Side-chain chemistry of a minibinder against an ABM domain

A surface that mixes charges of both signs with exposed backbone and a little hydrocarbon sets a binder several tasks at once. Nonpolar groups gain from burial, while polar groups need new partners for the water they give up. Such a site occurs on an ABM domain-containing protein from unclassified Acidobacteriota, approached here with an 84-residue minibinder. All structures and binding effects described are computed, and none is measured.

Target sequence: MAATVHVIARWTARSGKEEELKAVLTALVAPSRREIGCYQYDLLLNPADPRDFCFVERWDGEAALQQHAATPHVKAAREQAQPLAEGPADVRTYHIL

Starting binder: SKEEAKEKIEELLKRIFKGMDIDETGRIARTLIRKAEERDASAEEIFEEILEAAEESPVYRPYYEVFKENKEEVVKAIEELKSQ

Backbone model:
């Protein structure tokens, strides 16, 4: 049994693109939650900074996370987000201690 | 008990997916179990959601027809877990 993989993925919107980025990232939530191996997929907004978005995710092992990264909905979101964000997402993976 | 119901789901999927990848079979089972525990959705809604996910996934597409053919047994197993 593979260990659960926890993911924190931060996206920072370009100034003036906050609502457009929010829409692109929100569109990921339902399809991602439906994936086999997805245990959690939450989109968060920093209440002190409307440009600061974060995904909190849990996956059934590295294989499930790799499958997620290859889906059409993730590929579409990455393409759509590129002009709206201050660079690529800061994606970090963790295991529970 | 909840644990017995989870074991039944795991054993059911091992049986209907006999000869297929053990890790993938296990992930389908764990996904069903997690959804049954965390959501108010009916067993049928959970089944249909996973069936659609399998259809759309190159990795899980090979499981689609067998999963679909065994709907009645799978839904009953999910209902049993939700009743615990």
């Amino acid at each position: 049994m593979a260990a659960t993989v926890h993911v924190i993925a931060r996206w920072t919107a370009r100034s003036g693109k906050e609502e457009e980025l929010k829409a692109v990232l929100t569109a990921l939530v339902a399809p991602s939650r439906r994936e086999i191996g997805c245990y959690q997929y939450d989109l968060l907004l920093n209440p002190a900074d409307p440009r600061d978005f974060c995904f909190v995710e849990r996956w059934d092992g590295e294989a499930a996370l790799q499958q997620h990264a290859a889906t059409p909905h993730v590929k579409a979101a990455r393409e759509q987000a590129q002009p709206l964000a201050e660079g690529p997402a800061d994606v970090r993976t963790y295991h529970i201690l | 008990s909840k644990e017995e119901a989870k074991e039944k789901i795991e054993e059911l999927l091992k049986r209907i997916f006999k000869g297929m990848d053990i890790d993938e079979t296990g992930r389908i089972a764990r996904t069903l179990i997690r959804k049954a525990e965390e959501r108010d959705a009916s067993a049928e809604e959970i089944f249909e959601e996973i069936l659609e996910a399998a259809e759309e996934s190159p990795v899980y597409r090979p499981y689609y027809e067998v999963f679909k053919e065994n709907k009645e047994e799978v839904v009953k197993a999910i209902e049993e877990l939700k009743s615990q």

Each round applies one or two swaps to the template, meaning the best design so far. Target residues are labelled as such, and all others belong to the binder.

The first round makes E38P in helix 2, where the glutamate only grazes target Y39 and R58. The result is probably a far worse binder, and the template stays. No reliable pose emerges. Proline lacks an amide hydrogen and restricts the backbone, so it may distort the helix.

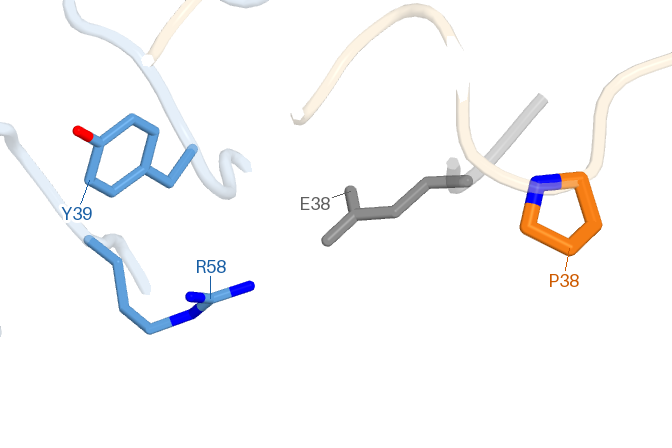
E38P near target Y39 and R58, with the variant laid onto the template's pose, the old side chain gray, the new one orange and target residues blue. In every panel, a dashed line is a polar contact in that particular model; a bond that most other predictions lack is treated as absent in the text.

Round two makes R27E. This helix 2 arginine lies against target I36, G37 and D60, engaging the last through both a salt bridge and a hydrogen bond to its backbone. With this swap, the complex is predicted to be far less stable. Glutamate keeps the neighbours but forms neither bond, and its charge probably repels target D60.

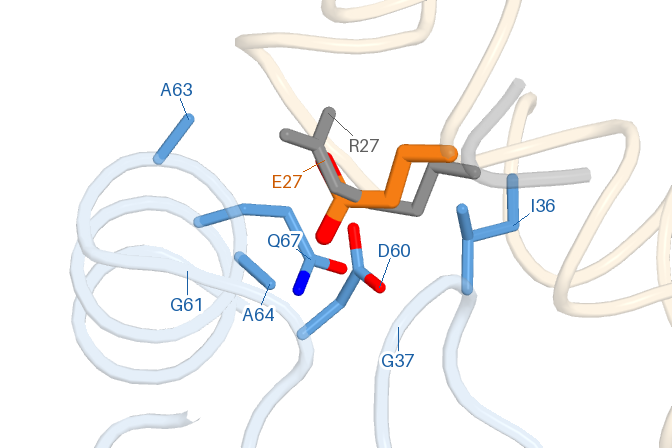
R27E beside target I36, G37 and D60.

Round three pairs R27K, at the partner of target D60, with I28F, whose isoleucine rests on target I36. The variant is expected to bind far less strongly than the template. Both new residues keep their packing partners, but lysine, although positive, forms neither bond to target D60. That loss is a plausible cause, though the bulkier phenylalanine may contribute.

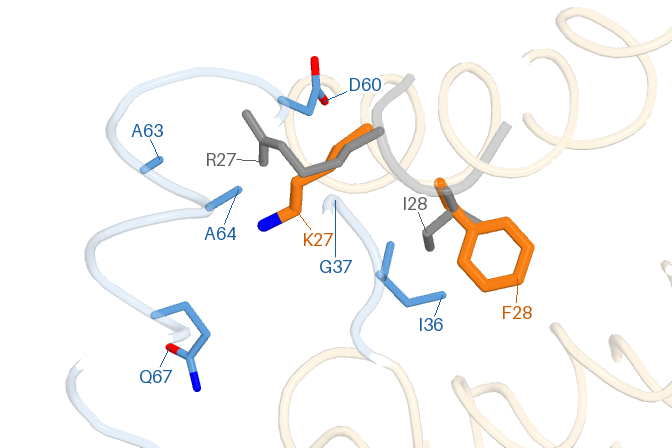
R27K and I28F beside target I36, G37 and D60.

Round four makes R27N, replacing the same arginine at target D60 with an amide. This is probably a much poorer binder, and it cannot be placed on the target with confidence. Asparagine presumably lacks the reach and charge to stand in for arginine.

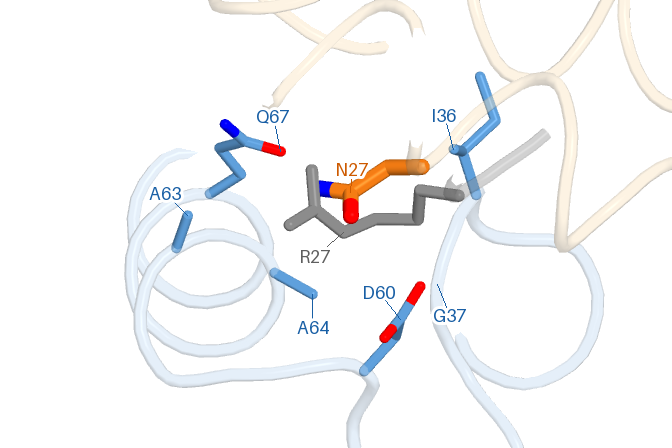
R27N with target I36, G37 and D60.

Round five combines R34Q in helix 2 with I50V in helix 3. The binder's R34 touches target Y39 and sits near the like charge of target R58, while I50 touches target I36. With both swaps, the modelled complex is more stable, and this becomes the template. Q34 stays against target Y39 and hydrogen-bonds to its backbone, V50 still meets target I36, and E38 gains a salt bridge to target R58. Relief of repulsion is a likely explanation, although the two swaps are not separated.

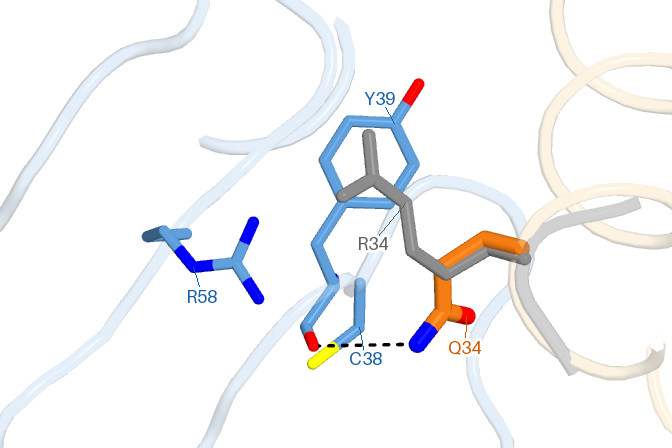
R34Q beside target C38, Y39 and R58.

Round six makes Q34N, shortening the amide that bonds to the backbone of target Y39. The variant is predicted to bind more strongly than the template and replaces it. Asparagine still touches target Y39 but loses the hydrogen bond, which therefore seems dispensable. The contacts do not explain the gain.

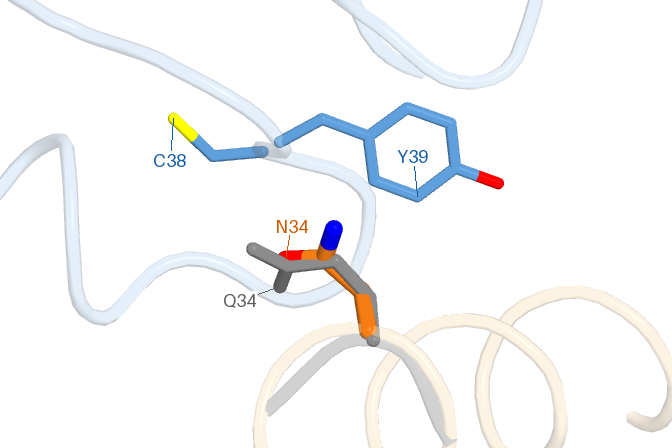
Q34N beside target C38 and Y39.

Round seven makes E49A and A54G in helix 3, where E49 leans on target R34 and A54 just brushes target I36. The pair probably makes a far worse binder. Neither new residue holds a steady contact, the pose shifts, R27 leaves target I36, and Y60 parts from target Q67. The lost glutamate contact, a helix loosened by glycine, or both could be responsible.

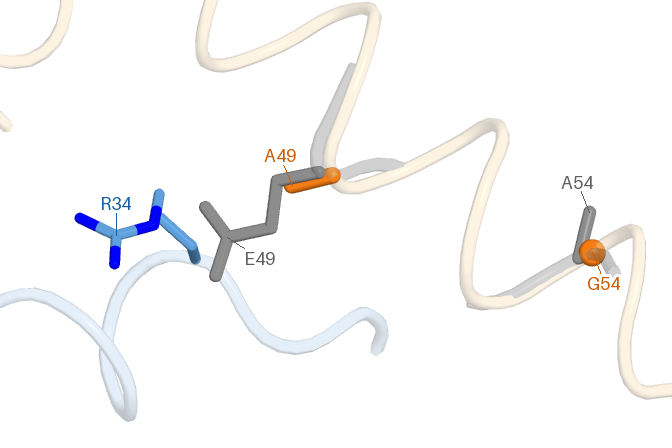
E49A and A54G with target R34, the old binder laid onto the new pose.

Round eight makes R27M, exchanging the arginine bonded to target D60 for a flexible nonpolar chain. The complex is then expected to be less stable. Methionine keeps the packing and adds target A64, but both bonds to target D60 disappear, as does the hold of Y60 on target Q67. Extra packing apparently cannot repay these losses.

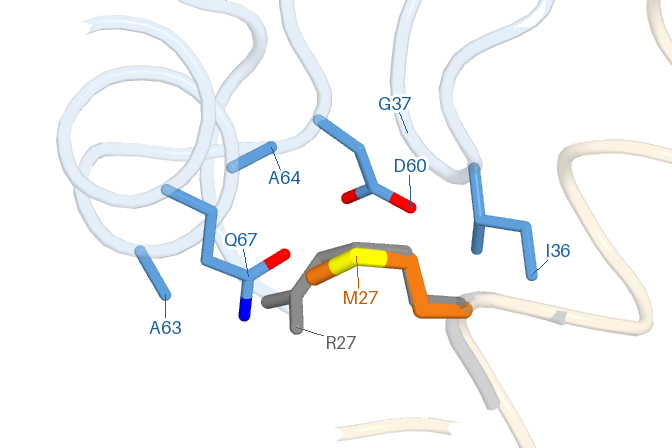
R27M among target I36, G37, D60 and A64.

Round nine makes R27L, putting a branched hydrocarbon where arginine meets target I36, G37 and D60. Predicted binding is far weaker than the template's. Leucine touches all three without polar bonds, while R30 loses target M1 and Y60 loses target Q67. Taken together, the swaps here suggest a specific need for arginine's guanidinium group.

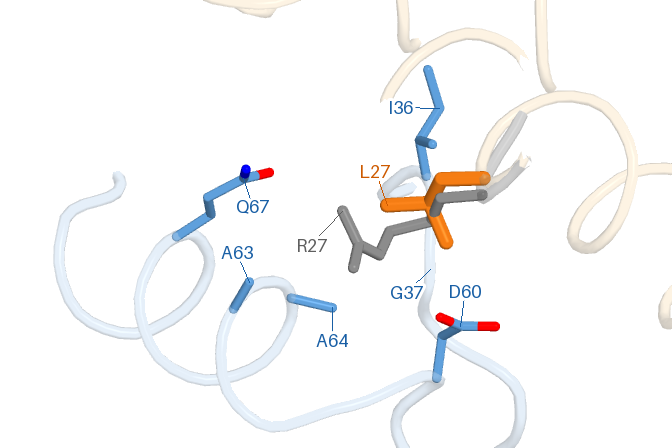
R27L beside target I36, G37 and D60.

Round ten makes A53K in helix 3, where the alanine's methyl group sits against target I36. This is probably a far worse binder. Lysine spreads over target R34, E35 and I36, and Y60 stops packing against target Q67. Crowding and repulsion from target R34 are both plausible causes.

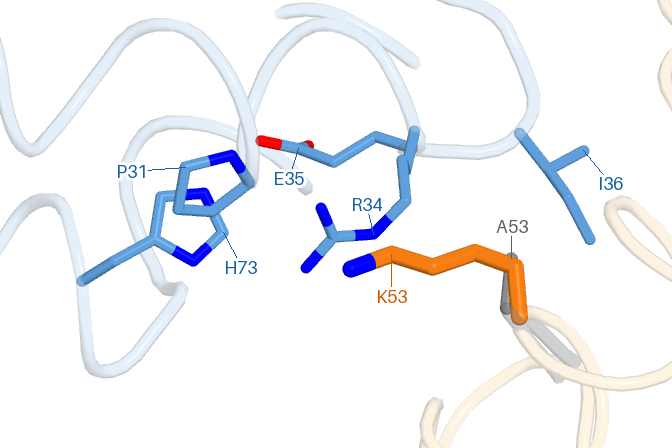
A53K beside target R34, E35 and I36.

Round eleven makes K35R in helix 2, where lysine hydrogen-bonds to the backbone of target R33. Given this swap, the complex is predicted to be more stable, and the variant becomes the template. Arginine bonds to the backbone of both target R33 and E35 and lies against target R34. In the nearby loop, R39 now touches target R33 and bonds to the backbone of target R33 and C38, although R27 slips off target I36. Guanidinium can donate to several carbonyls at once, and the wider network probably explains the gain.

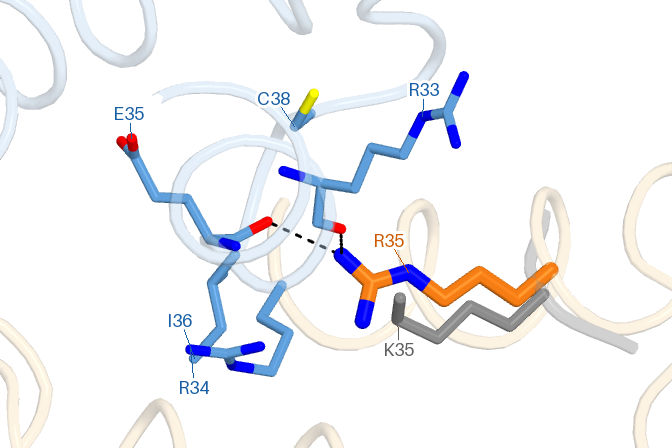
K35R beside target R33, R34, E35 and C38.

Round twelve makes R35I, replacing the arginine that spans target R33 to E35. The variant is computed to bind far less strongly than the template. Isoleucine finds no lasting contact, and R39 loses its new interactions, though R27 regains target I36. A short hydrocarbon presumably leaves the target's carbonyls without partners.

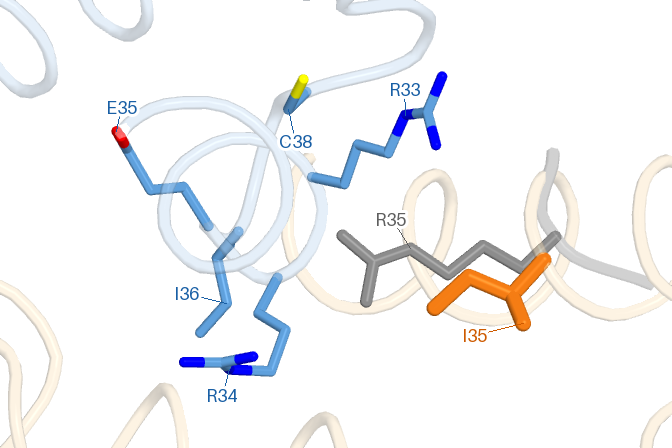
R35I with target R33, R34, E35 and C38.

Round thirteen makes R35M at the same donor to the backbone of target R33 and E35. It is probably a worse binder. Methionine only skims target R33, R39 loses its bond to target C38, and R30 no longer packs against target D60, while R27 again reaches target I36. R39 does keep hold of target R33, which may explain why the penalty is milder than with isoleucine.

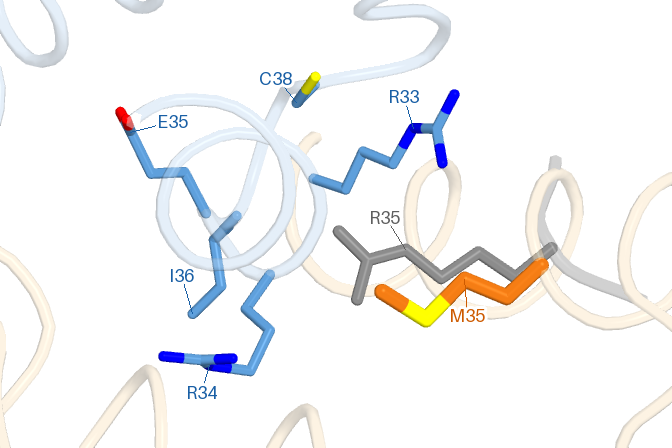
R35M with target R33, R34, E35 and C38.

Round fourteen makes R30I and N34Q in helix 2. R30 touches target M1 and forms a salt bridge with target D60, while N34 rests on target Y39. With both swaps, the modelled complex is far less stable. I30 meets target M1 and Y39 but cannot form the bridge, Q34 stays on target Y39, and R39 and Y60 both shed contacts. The missing bridge probably matters, but N34Q also reverses an earlier gain.

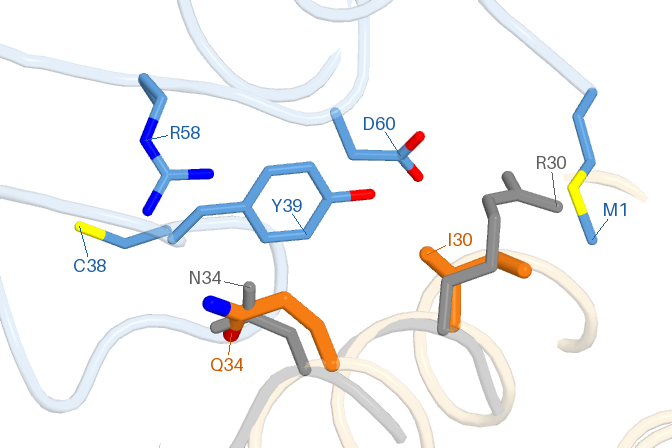
R30I and N34Q among target M1, Y39, R58 and D60.

Round fifteen combines A53L with Y60M. Both original residues touch target I36, and the loop tyrosine also packs against and hydrogen-bonds to target Q67. The variant is expected to bind much less strongly than the template. Leucine reaches target R34, E35 and I36, while methionine keeps only target I36. V59 also leaves target Q67, and R39 loses its bond to target C38, despite added contacts from R27 and R35. Either bulk at position 53 or a loosened loop could account for the decline.

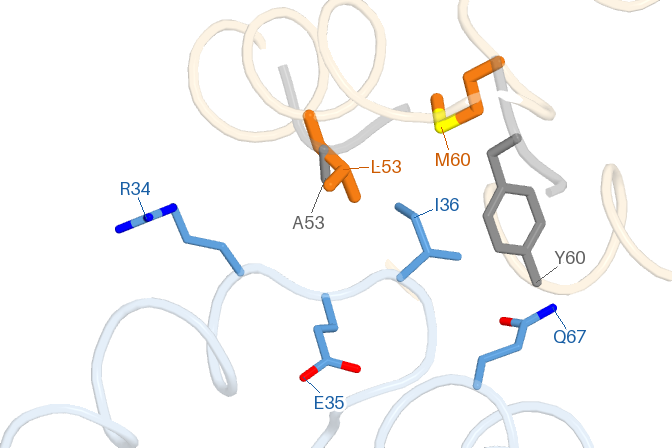
A53L and Y60M beside target R34, E35, I36 and Q67.

Round sixteen makes R30M and Y60F, replacing the residues that form a salt bridge to target D60 and a hydrogen bond to target Q67. This is probably a far worse binder. M30 retains only target M1, F60 retains only target I36, and R39 loses its bond to target C38. Each swap removes a polar link, so either may underlie the result.

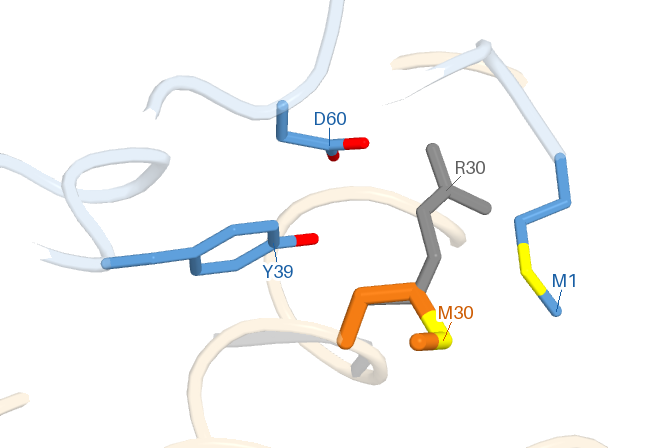
R30M beside target M1, Y39 and D60.

The best design is the template from round eleven, which carries R34N, K35R and I50V relative to the start. It is predicted to be a far better binder than the starting design, and its interface is modelled with confidence.

Final binder: SKEEAKEKIEELLKRIFKGMDIDETGRIARTLINRAEERDASAEEIFEEVLEAAEESPVYRPYYEVFKENKEEVVKAIEELKSQ

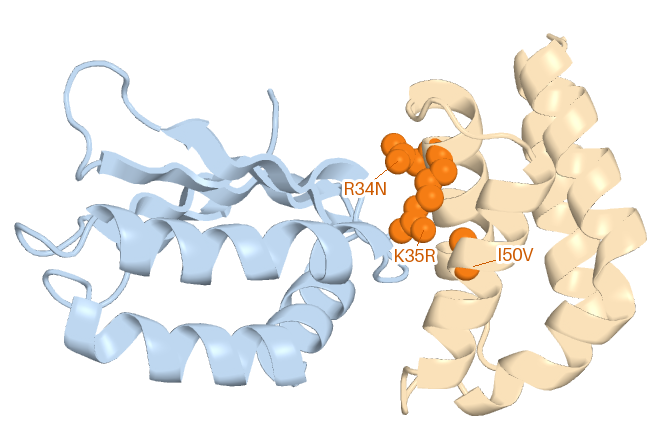
The final complex, with the target pale blue, the binder pale orange and side chains that differ from the start as orange spheres.

For this target, the predictions favor a polar helix 2 beside a compact nonpolar patch. Arginines at positions 27 and 30 pair with target D60, the evidence being most direct for 27. Arginines at 35 and 39, together with T31, supply hydrogen bonds to the target backbone between R33 and C38. Position 34 does best as a small neutral amide against target Y39, with E38 pairing with target R58.

Around target I36, the favored design places I28, V50, a small A53 and Y60. The tyrosine also joins V59 in holding target Q67, and E49 rests on target R34. The predictions argue against trading the arginines at 27, 30 or 35 for hydrocarbon, placing like charges near target R34, R58 or D60, enlarging position 53, and introducing proline, or possibly glycine, into the contact helices.